A nanobody against an archaeal DUF424 family protein

The starting design is a nanobody of 123 residues, modelled against an archaeal protein of the DUF424 family, which it meets with all three CDR loops. No experiment was done, so every structure and every effect on binding described here is a computed prediction.

Target: MYVKFHIKGDRTVVAICDKDLIGKTLEDKKQCIEITERFYKGEKKTEKEVAVILQEATNINIIGKKSIALAIKQGVLDKEAVRKIKRIPHAQIYEGN

Starting nanobody: QVQLVESGGGLVQAGGSLRLSCAASGRNVSLYSVGWFRQAPGKERESVAAIMWSRGITHYADSVKGRFTISRDNSKNTVYLQMNSLKPEDTAVYYCAAARFVLLLLLGRPDYWGQGTQVTVSS

Here is the predicted structure of the unmutated complex.
């Protein structure tokens, strides 16, 4: 999984993404998600490392089957909060420590 | 800007205890996860312990588990490292460090470093 930290003053966003999604544009009738390198292509992290981030971060943008499954497993994301675009699961997690 | 000042280092016999303090000051210091690193002569700097800013969850290197305890007093913006059952191999310069995410501390990539305090453990 890729993890990218976005830090601006007192605000943070952590972008978490399955590796195979980088560079894709997912679009349907209602929405379009660009999985850009600038926002999503941080460093590769193990599941253990991502689990640590999920316990601490308060604002998470997360996309992909593997990434979403890990967030649910860690208890920081309810399955009912998961959205889909082109069958790819994604979510925005606020205060999910 | 975050500033970190360590204190509490010194000389101690094996089996003894020391308590290190890290006083943090500056903007948004309460949002920083804080950790302790150490560097022994001729070795690379290594992570020792860290504490999350948001939940107080702690992380320890395997070599110090059960002997060292990291804690945080948010009213004083101070992080402590209680070091018990000290061994000669614990001899090092100890550094306080801060990052917005504890993983960055565990990977050795803090945003801010203290000046370091010497801990020497004699046989």
């Amino acid at each position: 999984m890729y993890v990218k930290f976005h830090i601006k003053g007192d605000r943070t966003v952590v972008a978490i993404c399955d590796k195979d999604l980088i560079g894709k544009t997912l679009e349907d009738k209602k929405q379009c998600i660009e999985i850009t390198e600038r926002f999503y292509k941080g460093e590769k992290k193990t599941e253990k490392e991502v689990a640590v981030i999920l316990q601490e971060a308060t604002n998470i943008n997360i996309i992909g089957k593997k990434s979403i499954a890990l967030a649910i497993k860690q208890g920081v994301l309810d399955k009912e909060a998961v959205r889909k675009i082109k069958r790819i699961p994604h979510a925005q997690i606020y205060e999910g420590n | 800007q975050v500033q970190l000042v360590e204190s509490g280092g010194g000389l101690v016999q094996a089996g003894g205890s020391l308590r290190l303090s890290c006083a943090a000051s500056g903007r948004n210091v309460s949002l920083y996860s804080v950790g302790w690193f150490r560097q022994a002569p001729g070795k690379e700097r290594e992570s020792v312990a860290a504490i999350m800013w948001s939940r107080g969850i702690t992380h320890y290197a395997d070599s110090v588990k059960g002997r060292f305890t990291i804690s945080r007093d948010n009213s004083k913006n101070t992080v402590y490292l209680q070091m018990n059952s000290l061994k000669p191999e614990d001899t090092a310069v100890y550094y306080c460090a801060a990052a917005r995410f504890v993983l960055l501390l565990l990977l050795g990539r803090p945003d801010y470093w203290g000046q370091g305090t010497q801990v020497t453990v004699s046989s």

Residues are numbered sequentially along each chain, not by an antibody scheme. In CDR3, Phe101 lies against the target's strand residues Phe5, Ile7, Thr12 and Val14, as well as Glu56 and Ala57. Binder Leu103 rests on target Lys45, Glu49 and Ile53, and Leu104 on Phe5. Binder Arg100 reaches the target's Gly9–Asp10 loop, while Arg109 forms a salt bridge with Glu43. From CDR2, Met52, Trp53 and His59 lie along the target helix that carries Val52, Gln55 and Glu56. From CDR1, Leu31 touches target Asp10 and Ser33 hydrogen-bonds to Glu56.

Each step mutates the reference, meaning the best design so far, and is judged against it. All mutations are in the nanobody.

Step 1. Ser54→Gly + Leu104→Gly is predicted to be very harmful. In the reference, Ser54 of CDR2 only grazes target Glu56 and Asn97, while Leu104 of CDR3 covers Phe5. The variant cannot be placed on the target with confidence. Glycine removes both side chains and frees the backbone, so lost packing or looser loops could be responsible, but the two mutations cannot be judged separately.

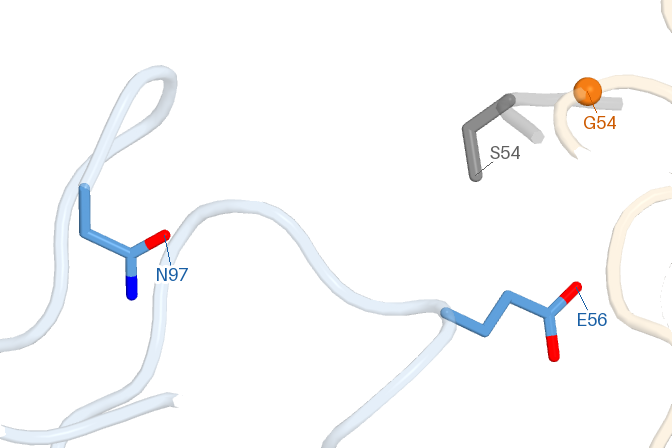
Ser54→Gly near target Glu56 and Asn97, with the old side chain in gray, the new one in orange and target residues in blue. Here and below, any dashes link polar atoms that lie close in one sampled model; some don't hold up in repeat predictions, and the text doesn't count them.

Step 2. With Phe101→Tyr + Leu103→Pro, the nanobody is predicted to bind far more weakly, and no reliable pose emerges. Tyrosine adds a hydroxyl to a ring lying in the largely nonpolar patch around target Phe5, Ile7 and Val14. Proline constrains the CDR3 backbone and lacks the reach that lets leucine cover target Lys45, Glu49 and Ile53. Either could be damaging, and the starting design remains the reference.

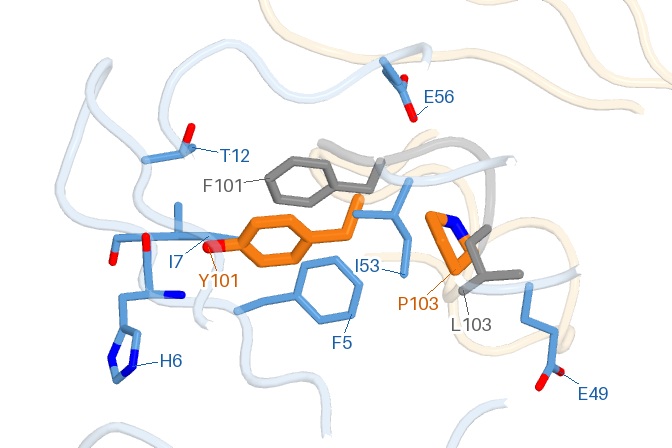
Phe101→Tyr + Leu103→Pro overlaid on the reference pose, with target Phe5, Ile7, Thr12, Glu49, Ile53 and Glu56.

Step 3. Leu104→Phe is predicted to be helpful. Both side chains lie against target Phe5, but an aromatic ring probably offers that partner a broader nonpolar face. The gain comes even though binder His59 leaves target Val52 and Arg100 loses its hydrogen bond to the Asp10 backbone. Phe104 is carried forward in the new reference.

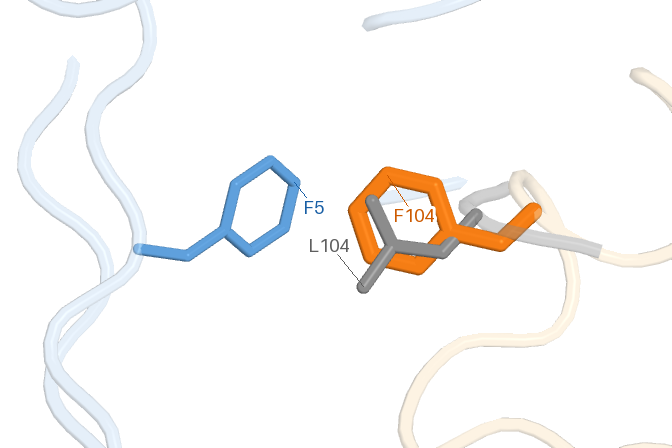
Leu104→Phe beside target Phe5.

Step 4. The Leu31→Arg variant is predicted to bind worse. Leu31, in CDR1, rests against target Asp10. Arginine might be expected to pair with that acid, yet it makes no lasting contact with the target. Elsewhere, binder Arg55 gains a hydrogen bond to target Gln55, while Phe101 slips off Ile7. A nearby opposite charge does not guarantee a salt bridge, and Leu31 stays.

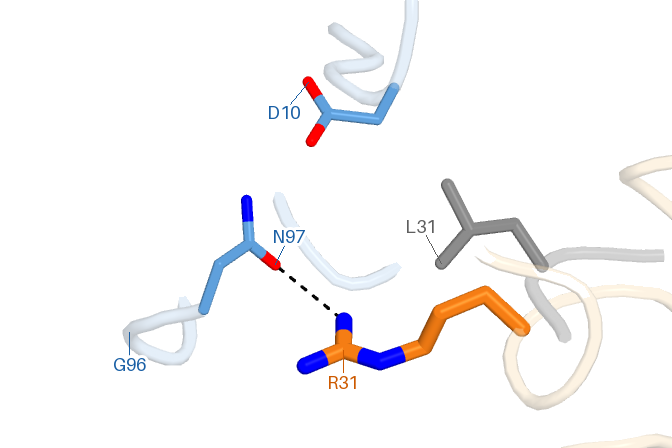
Leu31→Arg with target Asp10, Gly96 and Asn97.

Step 5. Leu107→Phe is predicted to be strongly harmful. Leu107 of CDR3 only brushes target Lys45 and Glu49. Phenylalanine settles against Glu49, and binder Leu103 gains contact with Val52, so the contacts alone do not explain the loss. One possibility is that a bulky nonpolar ring shields charged groups from water without offering them a partner.

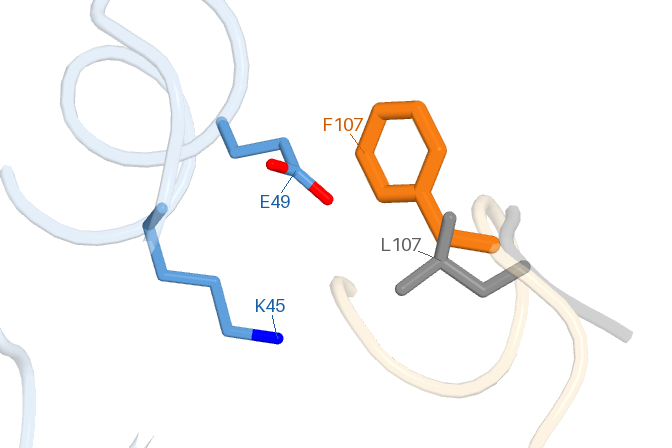
Leu107→Phe beside target Lys45 and Glu49.

Step 6. After Arg100→His, the design is predicted to bind much more weakly. In the reference, this CDR3 arginine lies against target Ile7 and hydrogen-bonds to the backbone of Gly9. Histidine keeps the Ile7 contact but loses the bond. Being shorter and mostly uncharged, it probably cannot replace arginine's reach into a loop that also carries the acidic Asp10.

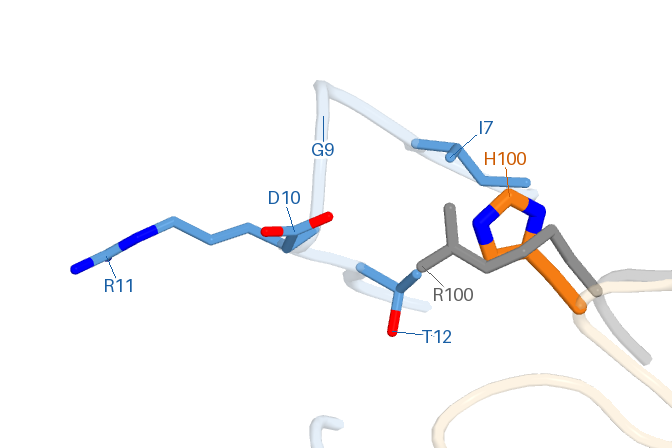
Arg100→His with target Ile7, Gly9, Asp10, Arg11 and Thr12.

Step 7. Arg55→Tyr is predicted to bind far worse. Binder Arg55, in CDR2, hydrogen-bonds to the backbone of target Gln55 and forms a salt bridge with Glu95. Tyrosine makes neither interaction and only skims Gln55. This acidic part of the target appears to favor a long, positively charged hydrogen-bond donor.

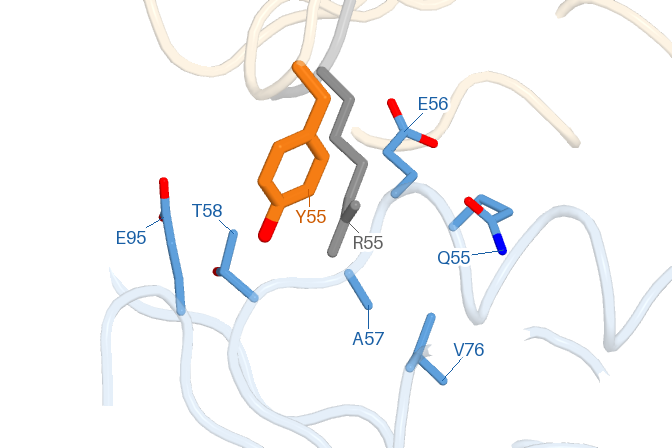
Arg55→Tyr with target Gln55, Glu56, Thr58, Val76 and Glu95.

Step 8. The pair Phe104→Gly + Leu107→Glu is predicted to be harmful. Glycine gives up the packing on target Phe5. Glu107 forms a salt bridge with target Lys45 but also comes close to the like-charged Glu49, and binder Arg55 gains a hydrogen bond to Gln55. Uncovering Phe5 is a plausible cost, although this step alone cannot apportion the result. Neither mutation is kept.

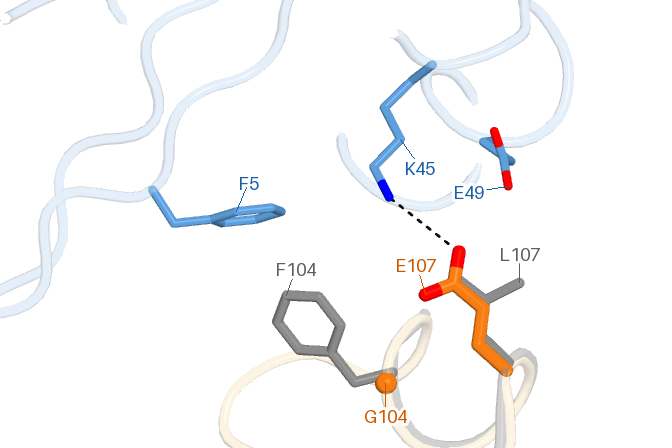
Phe104→Gly + Leu107→Glu with target Phe5, Lys45 and Glu49.

Step 9. Tyr32→Leu is predicted to be very harmful. Neither residue has a stable contact with the target from this CDR1 position, but the surroundings change. Binder Leu31 loses target Asp10, while Arg100 leaves Ile7 to pack against Asp10 and bond to its backbone. Tyr32 may therefore hold the neighboring loops in shape, a reminder that a residue can matter without touching the target.

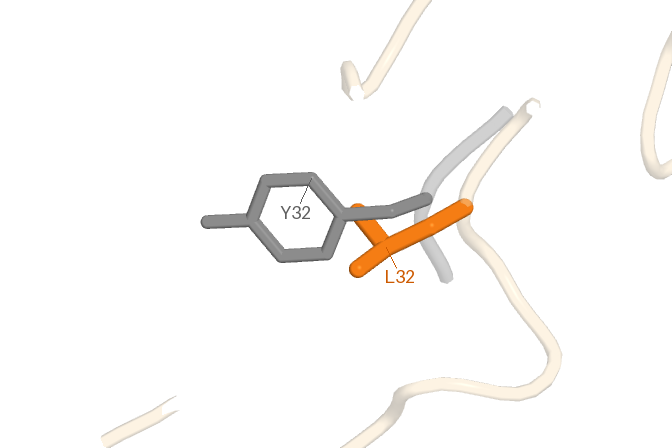
Tyr32→Leu, with no target residue near enough to be drawn.

Step 10. With Phe104→His, the nanobody is predicted to bind more weakly. Histidine still lies against target Phe5, and binder Arg55 gains a hydrogen bond to Gln55, so no lost contact accounts for the result. The smaller, more polar ring is presumably a poorer partner for Phe5. Taken with step 3, this suggests that the site favors a broad hydrophobic face, and that a ring alone is not enough.

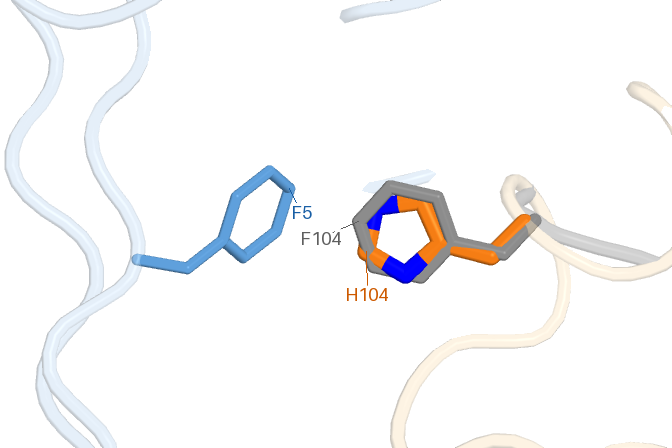
Phe104→His beside target Phe5.

Step 11. Asn28→Asp + Leu107→Glu is predicted to bind more tightly. In CDR1, Asn28 packs against target Asp10, whereas Asp28 makes only a glancing contact. Glu107 replaces leucine's marginal contacts with a salt bridge to target Lys45, despite the nearby negative charges of Glu43 and Glu49. That bridge is a plausible source of the gain, but neither mutation is tested alone. Glu107 also appears in step 8, which hints that losing Phe104 was the problem there. Both Asp28 and Glu107 enter the reference.

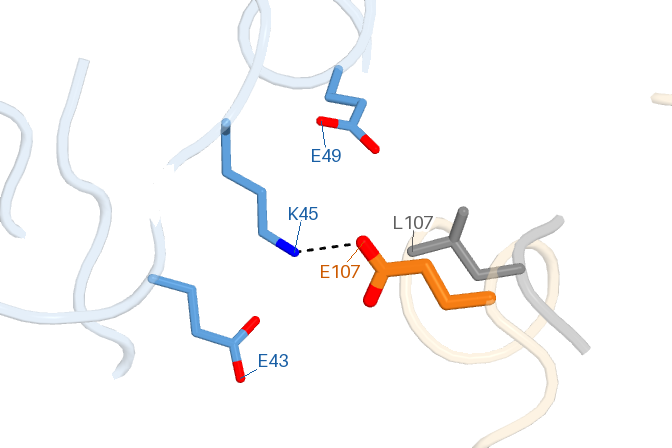
Leu107→Glu with target Glu43, Lys45 and Glu49.

Step 12. Leu31→Phe is predicted to bind worse. The ring rests on target Asp10 just as leucine does, so the contacts offer no clear explanation. Since arginine also fares worse here, a compact aliphatic side chain may simply fit best beside this loop. Leu31 is retained.

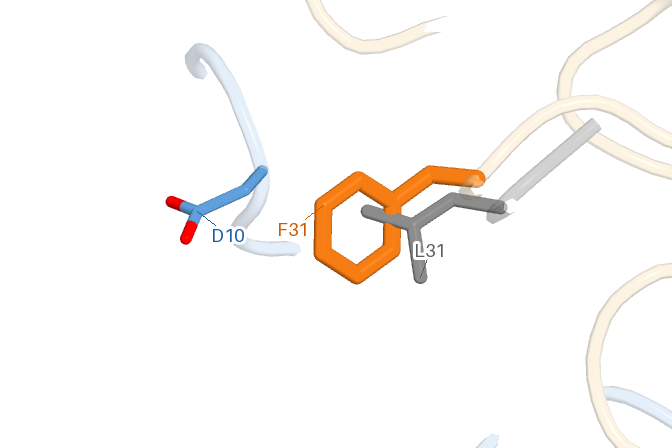
Leu31→Phe beside target Asp10.

Step 13. The combination Asp28→Gly + Arg109→Glu is predicted to be harmful. Position 28 remains at the fringe of target Asp10. In CDR3, Arg109 forms a salt bridge with target Glu43 while sitting near the like-charged Lys45. Glu109 loses that bridge and finds no steady partner, not even Lys45. The charge reversal is a likely cost, though added flexibility from glycine in CDR1 may contribute. The reference is unchanged.

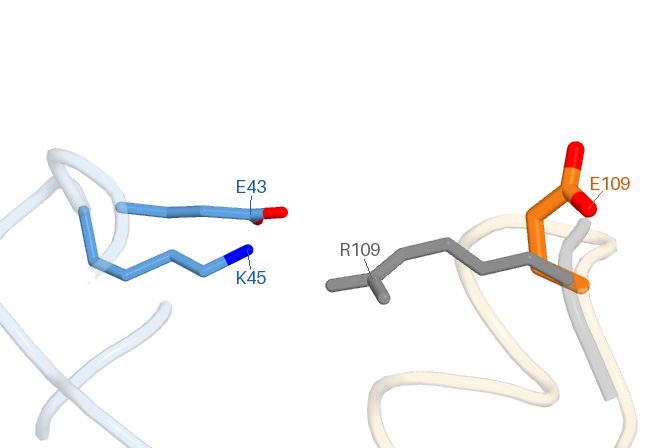
Arg109→Glu with target Glu43 and Lys45.

Step 14. Met52→His + Phe101→Lys is predicted to bind much more weakly, and the nanobody adopts a different pose. Met52 of CDR2 packs against target Gln55 and Glu56, whereas His52 only grazes Val52 and Glu56. Lys101 lies against Glu56 and bonds to its backbone, abandoning phenylalanine's contacts with target Phe5, Ile7, Thr12, Val14 and Ala57. A charged side chain is probably ill suited to that nonpolar patch, although the mutation at position 52 may share the responsibility.

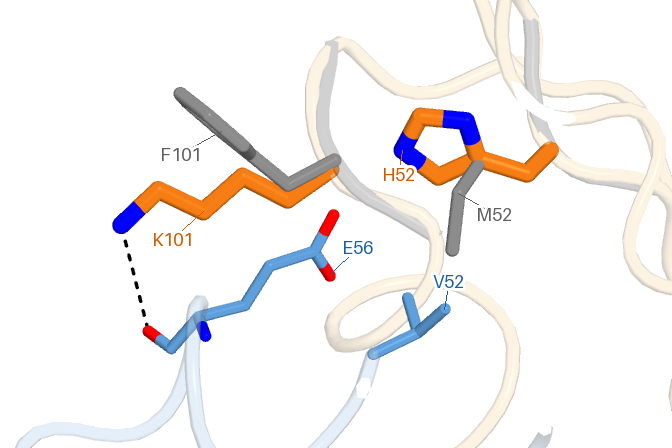
Met52→His + Phe101→Lys with target Val52 and Glu56, the reference nanobody overlaid on the variant's pose.

Step 15. Arg55→His + Leu103→Glu is predicted to be severely harmful, and the variant has no dependable pose. In the reference, binder Arg55 packs against and hydrogen-bonds to target Gln55, while Leu103 covers Lys45, Glu49 and Ile53. Histidine shortens the side chain at a position where tyrosine has already fared badly. Glutamate would put a negative charge beside target Glu49 and the nonpolar Ile53. Either change could underlie the result, and neither is kept.

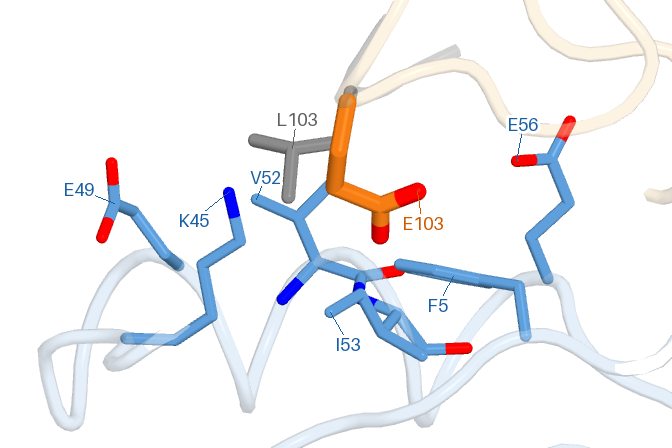
Leu103→Glu overlaid on the reference pose, with target Phe5, Lys45, Glu49, Val52, Ile53 and Glu56.

Step 16. With Ser54→Arg, the design is predicted to bind better. The small CDR2 serine makes only slight contact with target Gln55 and Glu56. Arginine extends along Glu56 and Thr58, hydrogen-bonds to the Gln55 backbone and forms a salt bridge with Glu95. Its length and charge appear to suit the same acidic site that binder Arg55 uses, and the variant becomes the reference.

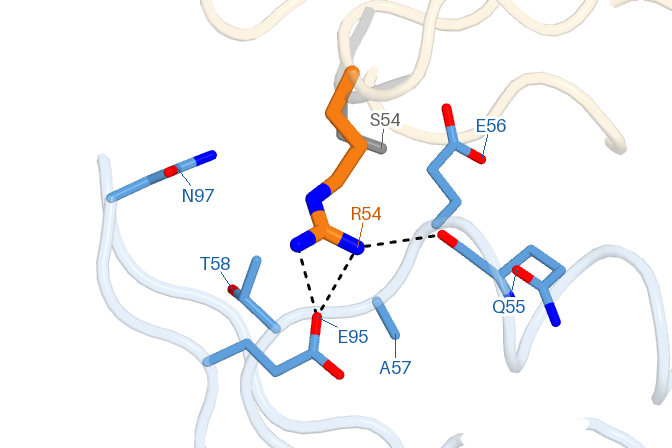
Ser54→Arg with target Gln55, Glu56, Ala57, Thr58, Glu95 and Asn97.

The best design overall is that of step 16, carrying Asn28→Asp + Ser54→Arg + Leu104→Phe + Leu107→Glu. It is predicted to bind far more tightly than the starting nanobody, and its interface is modelled with confidence.

Final nanobody: QVQLVESGGGLVQAGGSLRLSCAASGRDVSLYSVGWFRQAPGKERESVAAIMWRRGITHYADSVKGRFTISRDNSKNTVYLQMNSLKPEDTAVYYCAAARFVLFLLEGRPDYWGQGTQVTVSS

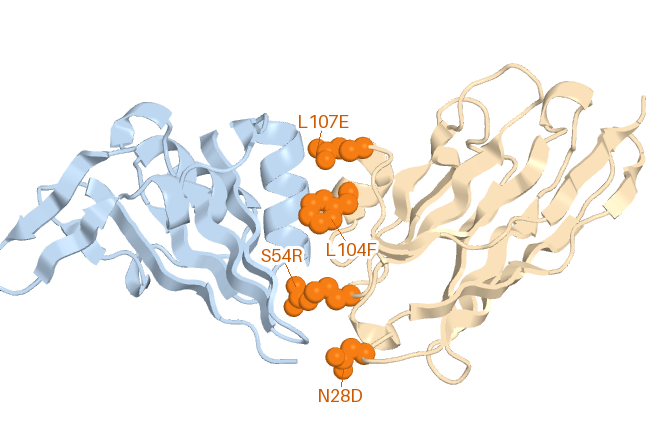
The final complex, with the target in pale blue, the nanobody in pale orange and the side chains that differ from the start as orange spheres.

Against this target, the predictions favor a hydrophobic CDR3 center with charged partners around it. Binder Phe101 covers the patch formed by target Phe5, Ile7, Thr12 and Val14, Phe104 adds a broad nonpolar face against Phe5, and Leu103 lies on Ile53. The support for Phe104 is direct, whereas positions 101 and 103 change only in paired mutations. Target Glu56 is held by hydrogen bonds from binder Ser33 and the Val102 backbone, with Met52 and Trp53 packed alongside, though its bonding partners are never varied.

Around this center, the predictions favor arginines at binder positions 54 and 55 for the target's Gln55 backbone and Glu95, and another at 100 for the Gly9–Asp10 loop. Paired mutations give more tentative support to Arg109 opposite target Glu43, and to Glu107 opposite Lys45 in the company of Asp28. In CDR1, leucine is preferred at 31 and tyrosine at 32, the latter probably as a support for the loops. The predictions argue against polar residues, glycine or proline in the hydrophobic center, rings in place of Arg55 or Arg100, and phenylalanine at 31 or 107.